The starting design is a nanobody directed at a polymerase nucleotidyl transferase domain-containing protein from an unclassified member of the Elusimicrobiota. Its framework and all three CDR loops gather around a short target helix. All structures here are computer models, and every binding effect is a prediction from them, not a measurement.

The target sequence, which may be one domain of the protein, is: MSKKEILKTKQIIQKLFLSKNLRLDNIVIYGSSIKKLQNPDSDIDIMVISKDLRNKDIFEKIQLTRGIHRELVRQIKKPIDILYYSDKEWNNNSSLIVNIAKNEGFSLLK

The starting nanobody is: EVQLVESGGGLVQTGDSLRLSCAASGSISSLTSAAWFRQAPGKQRELVARVDSEGETSYADFAKVRFTISRDTAKQTVYLQMSSLRPEDTAVYYCAVSSNNRVYWGQGTQVTVSS

The two are predicted to dock like this:
Amino acid sequence: MSKKEILKTKQIIQKLFLSKNLRLDNIVIYGSSIKKLQNPDSDIDIMVISKDLRNKDIFEKIQLTRGIHRELVRQIKKPIDILYYSDKEWNNNSSLIVNIAKNEGFSLLK
Amino acid sequence: EVQLVESGGGLVQTGDSLRLSCAASGSISSLTSAAWFRQAPGKQRELVARVDSEGETSYADFAKVRFTISRDTAKQTVYLQMSSLRPEDTAVYYCAVSSNNRVYWGQGTQVTVSS
């Protein structure tokens, strides 16, 4: 990802979370978009962390975050894979994908 | 490998009731939760109701009094009972299920409520 794409991704997610009255705790970019110089067709992998997703199942998260993926694809013009976690799920999750994002990911908010 | 087929939609009048069914087929070894969404013309798809793996439900504000989600785990079927239907309930209704952290969507069934 270029510096311009990173900034735009951050701005879009921040704006849409604000408009939805959702708190945004972190945005983490991970996977091949960070480590490898590039396949230009590589997906952009994003994990978004929000305490307002506590105790929400996958369908409730889909409803709360609707429109974000579409707007990102529209502006960035690359395939985007985006996952949504609460702060508690992020802190307590031992899954492979969360561990990759924790260990190798790049935070856009810190 | 999981297919969902919605049924029960149709043309009804204001005040009518309608029961939507969603039958899951294929290999479903760990159905976690299910939901109904709807999409009216010119609007984004919106959550109507959901039920989790423990049987806990929640509803959109417009649905809390008038709609009931249920499921029959033995038949792998999810239902939406709709009552006191209004013209603003006109939409395509989509069933969704979660299995192994993956979401599957049905093709949708049209509900049209005339005034």

Residues are numbered sequentially along each chain, not by an antibody scheme. The target's Phe59 lies among the binder's Ser33 and Ala35 (CDR1), Phe37 and Leu47 (framework), and Ala96, Ser98 and Val103 (CDR3). At the margins, binder Arg50 forms salt bridges with target Asp57 and Glu60, while binder Gln44 and the backbone of Leu47 hydrogen-bond to target Arg66 and Gln63, respectively. Each variant is built from, and compared with, the running best, initially this design.

Changing alanine 34 to phenylalanine in CDR1 is predicted to be harmless, with no gain either. Both residues only graze the target's Phe59, so the ring appears to add no useful surface. The starting design stays.

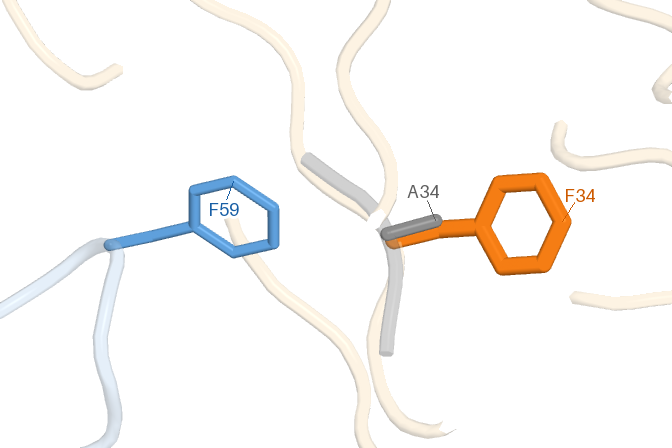
Alanine 34 to phenylalanine beside target Phe59, with the old side chain in gray, the new one in orange and the target in blue. In every panel, a dashed line is a polar contact in that particular model; a bond that most other predictions lack is treated as absent in the text.

The next variant combines leucine 31 to isoleucine and alanine 34 to methionine in CDR1 with serine 98 to glycine in CDR3, and the calculation favors it. Position 31 has no consistent target contact before or after, and position 34 remains marginal. Ser98 rested against the target's Phe59, whereas glycine only brushes it and Ile58. Elsewhere, binder Ser33 and Asn101 gain hydrogen bonds to target Asp57 and Lys61, while Phe37 and Leu47 lose some contact with the helix. Glycine may let CDR3 settle differently, but no replacement can be credited alone. All three enter the running best.

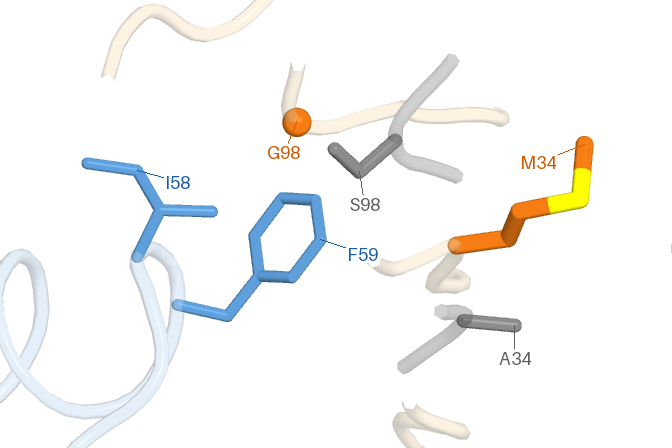
Serine 98 to glycine and alanine 34 to methionine, with target Ile58 and Phe59.

Replacing glycine 98 with valine is disfavored. Valine sits against the target's Ile58 and Phe59, and the lost framework contacts return. However, binder Ser33 gives up its hydrogen bond to Asp57, and Asn101 its bonds to the target's Lys61 and Tyr84 backbone. A side chain here seems to shift the fit at the expense of these polar contacts, and glycine is retained.

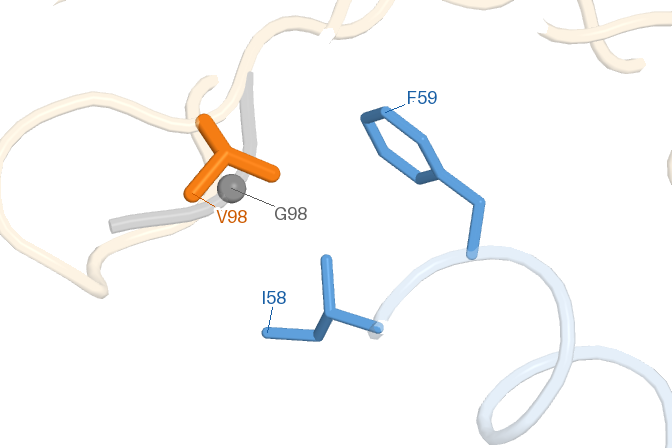
Glycine 98 to valine, with target Ile58 and Phe59.

In CDR2, arginine 50 to tyrosine is predicted to be helpful. The salt bridges to the target's Asp57 and Glu60 disappear, and the ring lies against Asp57 and Phe59. Exposed salt bridges often yield little because water competes for the charges, so a rigid aromatic surface may be worth more beside Phe59. Tyr50 is carried forward.

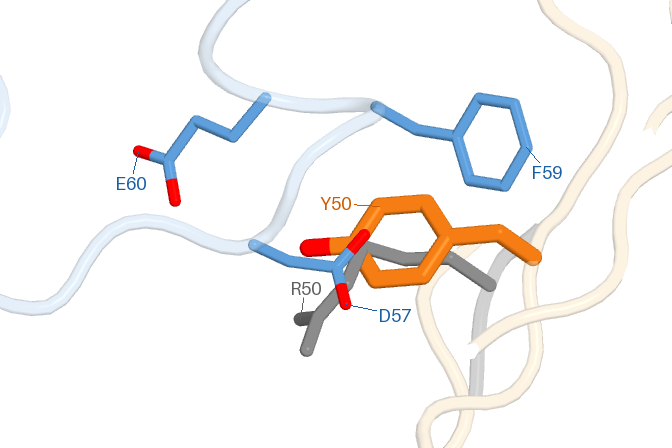
Arginine 50 to tyrosine, with target Asp57, Phe59 and Glu60.

The calculation also favors valine 103 to proline in CDR3. Valine contacted the target's Ile58, Phe59 and Ile62, and proline keeps only the isoleucines. Meanwhile, binder Leu47 regains its contact with Phe59 and its backbone hydrogen bond to Gln63, and framework Trp105 meets Ile62. The compact ring plausibly stiffens the loop while letting the framework approach the helix. This variant becomes the running best.

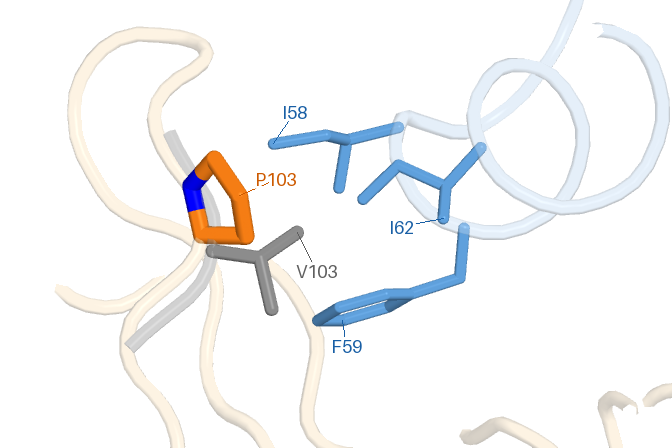
Valine 103 to proline, with target Ile58, Phe59 and Ile62.

Proline 103 to tyrosine is predicted to be very harmful. Tyrosine reaches the target's Phe59 as well as both isoleucines, but binder Asn101 trades its hydrogen bonds to Lys61 and the Tyr84 backbone for a bond to Tyr85. The added bulk, or the loss of proline's constraint, probably displaces the loop. Proline stays.

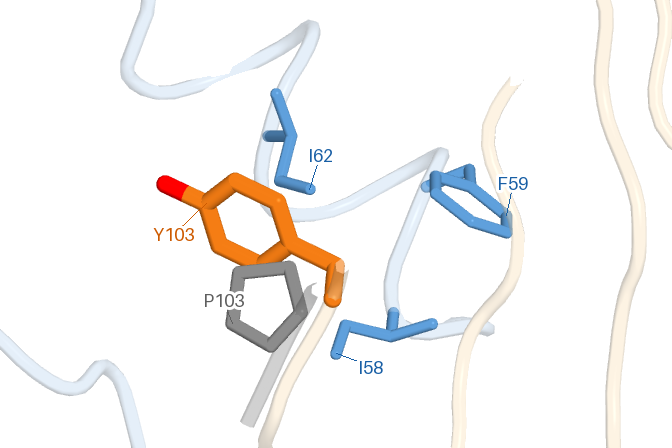
Proline 103 to tyrosine, with target Ile58, Phe59 and Ile62.

With tyrosine 50 to asparagine, the predicted effect is harmful. In the running best, Tyr50 covers the target's Asp57, Phe59 and Glu60 and now hydrogen-bonds to Glu60. Asparagine bonds to Asp57 and still touches Phe59, but no longer reaches Glu60. A small amide apparently cannot substitute for the ring's breadth and reach, so tyrosine is kept.

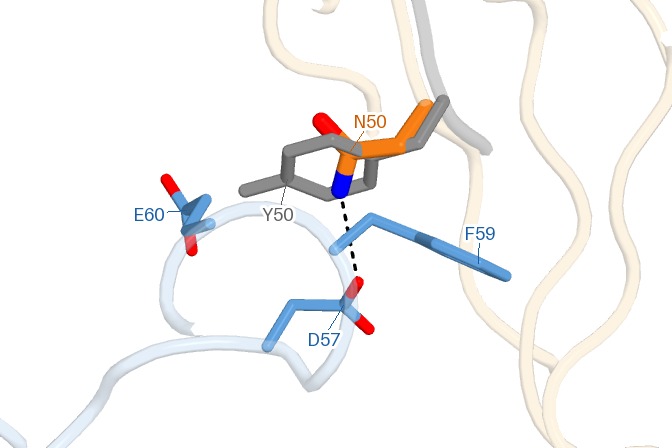
Tyrosine 50 to asparagine, with target Asp57, Phe59 and Glu60.

Tyrosine 50 to lysine, asparagine 101 to tyrosine and proline 103 to tryptophan are, together, strongly disfavored. The variant cannot be placed reliably on the target, so its contacts are unknown. It removes Asn101, which bonded to the target's Lys61 and Tyr84 backbone and leaned on Tyr85, and puts large rings into a closely fitted CDR3. Crowding is one possible cause, and the variant is dropped.

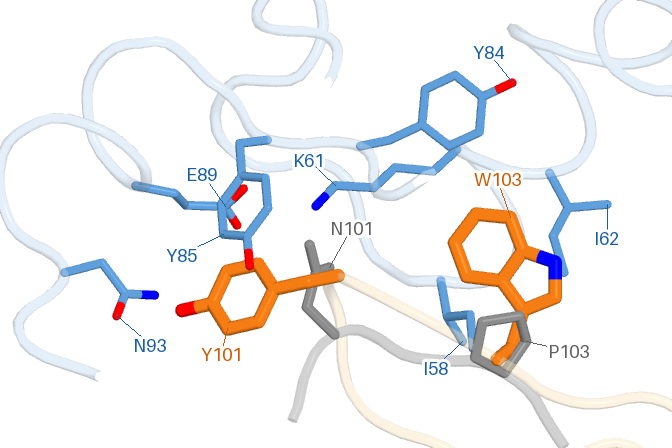
Asparagine 101 to tyrosine and proline 103 to tryptophan, with target residues including Ile58, Lys61, Ile62, Tyr84 and Tyr85.

Another variant takes tyrosine 50 to arginine, glycine 55 to leucine and asparagine 101 to glutamine, and is predicted to be harmful. Arginine restores the salt bridges to the target's Asp57 and Glu60 but leaves Phe59, while position 55 in CDR2 remains without a lasting contact. Glutamine, one methylene longer than asparagine, loses its predecessor's hydrogen bonds and only skims target Ile58, Leu83 and Tyr85. Binder Ser58 gains a bond to Glu60, but Gln44 releases Arg66, and binder Arg102 loses its salt bridge to Asp81 and its contact with Leu83. The amide's reach may matter, though this combination cannot establish it. None of the replacements is kept.

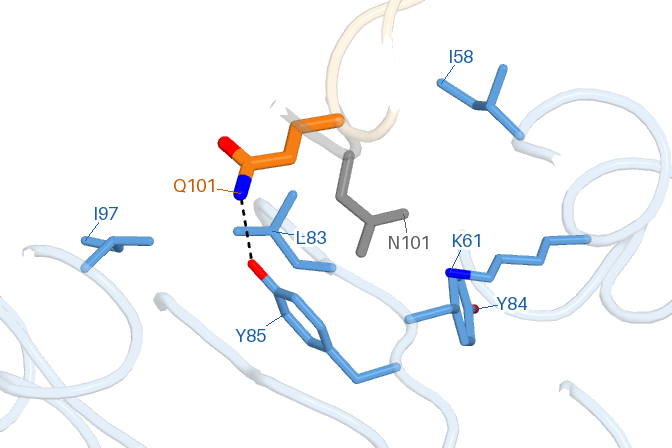
Asparagine 101 to glutamine, with target residues including Lys61, Leu83, Tyr84 and Tyr85.

Valine 97 to alanine in CDR3 is predicted to be essentially neutral. Either residue makes only glancing contact with the target's Phe59, which suggests that this side chain contributes little to the interface. Valine remains.

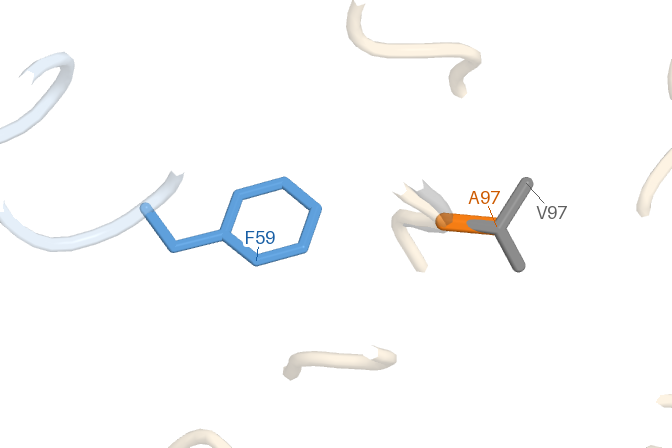
Valine 97 to alanine, with target Phe59.

The combination of alanine 35 to valine, glycine 98 to serine and arginine 102 to lysine is heavily disfavored and is not adopted. No dependable binding arrangement emerges. Larger residues at 35 and 98 could crowd the target's Phe59, and lysine keeps the charge but not the flat guanidinium group of the arginine that engaged Asp81 and Leu83. Both explanations are conjecture.

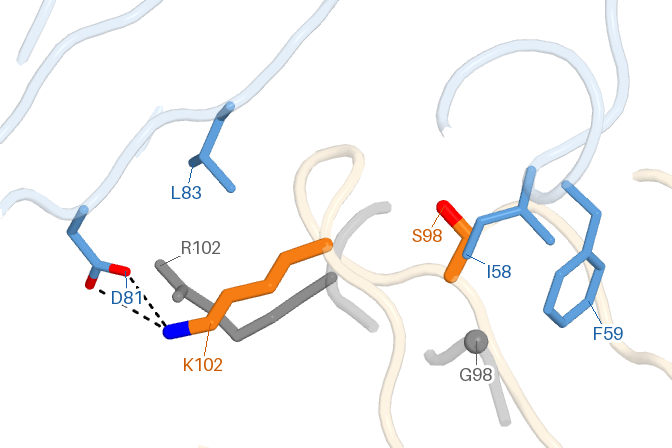
Arginine 102 to lysine and glycine 98 to serine, with target Ile58, Phe59, Asp81 and Leu83.

Tyrosine 50 to histidine, asparagine 101 to leucine and arginine 102 to asparagine are jointly predicted to be very harmful. The modelled placement is too uncertain to read. Chemically, leucine cannot make Asn101's side-chain hydrogen bonds, asparagine cannot form a salt bridge with the target's Asp81, and histidine has less reach than tyrosine. The running best stands.

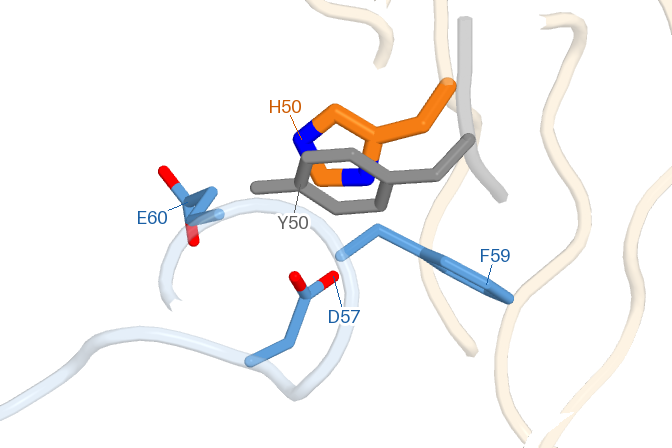
Tyrosine 50 to histidine, with target Asp57, Phe59 and Glu60.

Within CDR3, valine 97 to proline, asparagine 101 to isoleucine and proline 103 to leucine are strongly disfavored as a set. Again there is no trustworthy complex to inspect. Moving the proline could reshape the loop, and isoleucine offers no polar group to the target's Lys61 or Tyr84 backbone. The set is discarded.

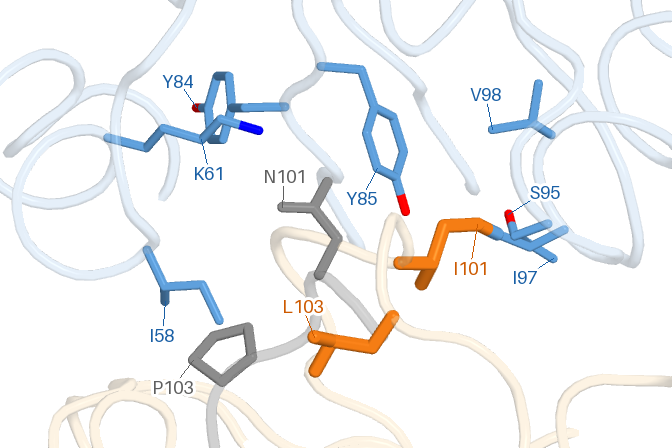
Asparagine 101 to isoleucine and proline 103 to leucine, with target residues including Ile58, Lys61, Tyr84 and Tyr85.

The calculation disfavors serine 33 to asparagine combined with tyrosine 50 to arginine and proline 103 to alanine. Asn33 still meets the target's Asp57 and Phe59 but lacks serine's hydrogen bond. Arg50 forms a salt bridge with Asp57 while leaving Phe59, and Ala103 makes only faint contact with the isoleucines that proline rested on. Each loss could contribute, and the running best is unchanged.

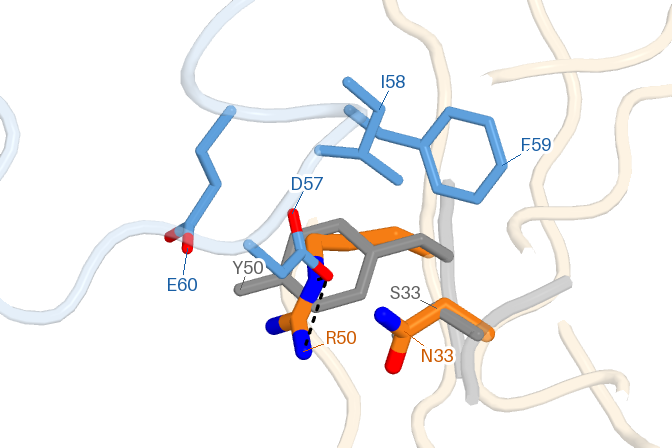
Tyrosine 50 to arginine and serine 33 to asparagine, with target Asp57, Ile58, Phe59 and Glu60.

A very harmful effect is predicted when tyrosine 50 to histidine accompanies asparagine 101 to tryptophan and proline 103 to leucine. The model finds no convincing position for this binder. The enlarged CDR3 residues may not fit between the target's Ile58 and Tyr85, but contacts cannot confirm this. The variant is set aside.

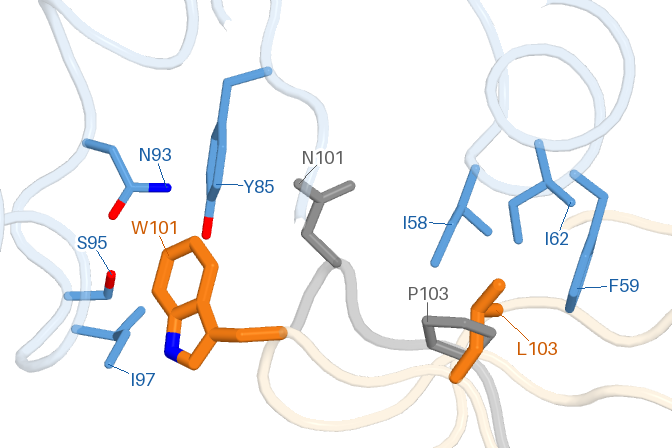
Asparagine 101 to tryptophan and proline 103 to leucine, laid onto the earlier design's pose, with target residues including Ile58, Ile62 and Tyr85.

On its own, serine 33 to lysine is strongly disfavored. Lysine exchanges serine's hydrogen bond to the target's Asp57 for a salt bridge and still touches Phe59. The contacts do not explain so large a penalty, although confining a long, charged side chain at the edge of a hydrophobic patch may be costly. Serine is retained.

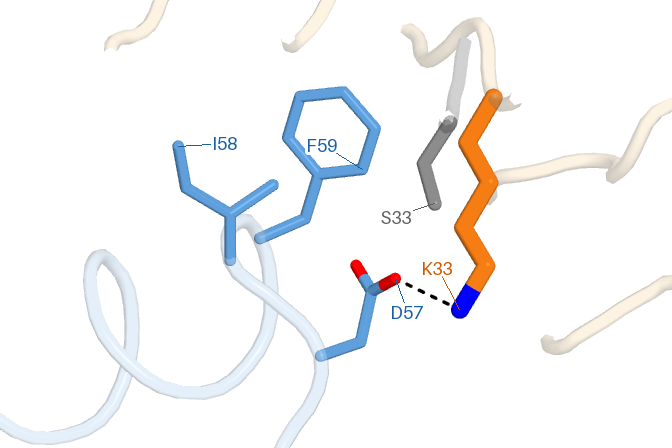
Serine 33 to lysine, with target Asp57, Ile58 and Phe59.

Tyrosine 50 to leucine, aspartate 52 to proline and proline 103 to aspartate are predicted to be severely harmful together, and are not kept. How this variant would sit is unresolved. Binder Asp52 only grazed the target's Asp57, but proline could distort CDR2. Leucine lacks the hydroxyl that reached Glu60, and Asp103 would bring a charge to the target's hydrophobic Ile58 and Ile62.

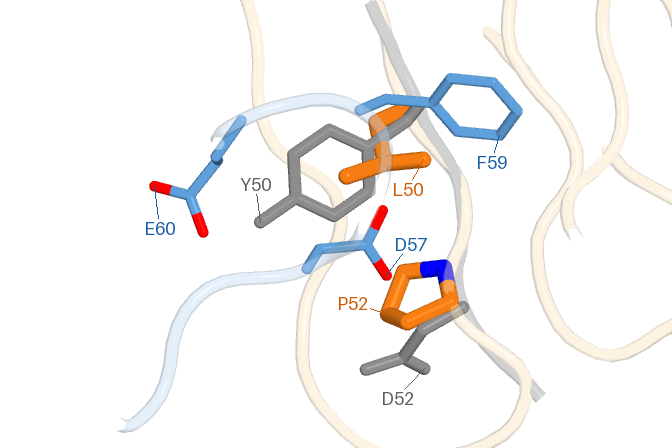
Tyrosine 50 to leucine and aspartate 52 to proline, laid onto the earlier design's pose, with target Asp57, Phe59 and Glu60.

The calculation strongly disfavors tyrosine 50 to leucine with glycine 98 to leucine and proline 103 to valine. No reliable interface is obtained. The variant undoes the replacements favored individually at 50 and 103 and adds bulk where valine was already unwelcome, so greater aliphatic surface seems no substitute for fit. It is dropped.

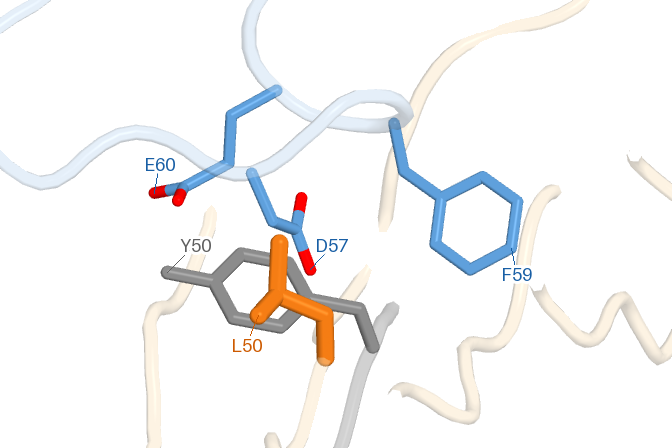
Tyrosine 50 to leucine, with target Asp57, Phe59 and Glu60.

The best design overall therefore carries Ile31, Met34, Tyr50, Gly98 and Pro103. The calculation favors it greatly over the start, and its interface is predicted with confidence.

Its sequence is: EVQLVESGGGLVQTGDSLRLSCAASGSISSITSMAWFRQAPGKQRELVAYVDSEGETSYADFAKVRFTISRDTAKQTVYLQMSSLRPEDTAVYYCAVGSNNRPYWGQGTQVTVSS

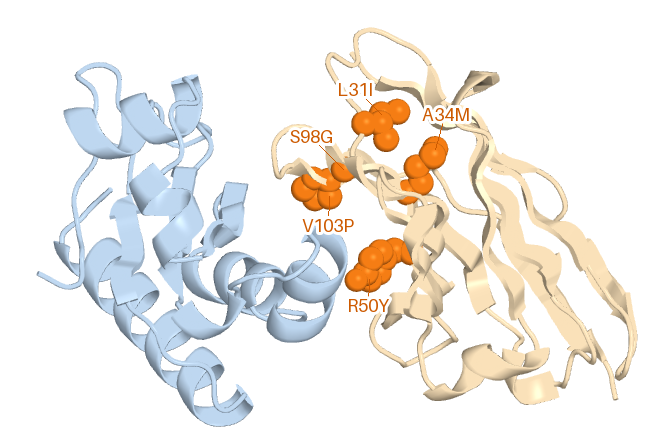
The final complex, with the target in pale blue, the binder in pale orange and the side chains that differ from the start as orange spheres.

The predictions favor a binder that encloses the target's Phe59 with small residues at 33, 35 and 96, backed by Phe37 and Leu47, while Pro103 meets Ile58 and Ile62 and Trp105 adds cover on Ile62. They prefer glycine at 98 and, at 50, a tyrosine spanning Asp57, Phe59 and Glu60. Polar contacts secure the rim: binder Ser33 to Asp57, Gln44 to Arg66, the Leu47 backbone to Gln63, Asn101 to Lys61 and the Tyr84 backbone, and Arg102 to Asp81. Asn101 and Arg102 appear worth preserving, although they were replaced only in combinations. Positions 34 and 97 tolerate the single replacements tried. The predictions argue against bulk at 98 or 103, and against choosing a long cation at 33 or 50 merely to pair with the target's acidic residues.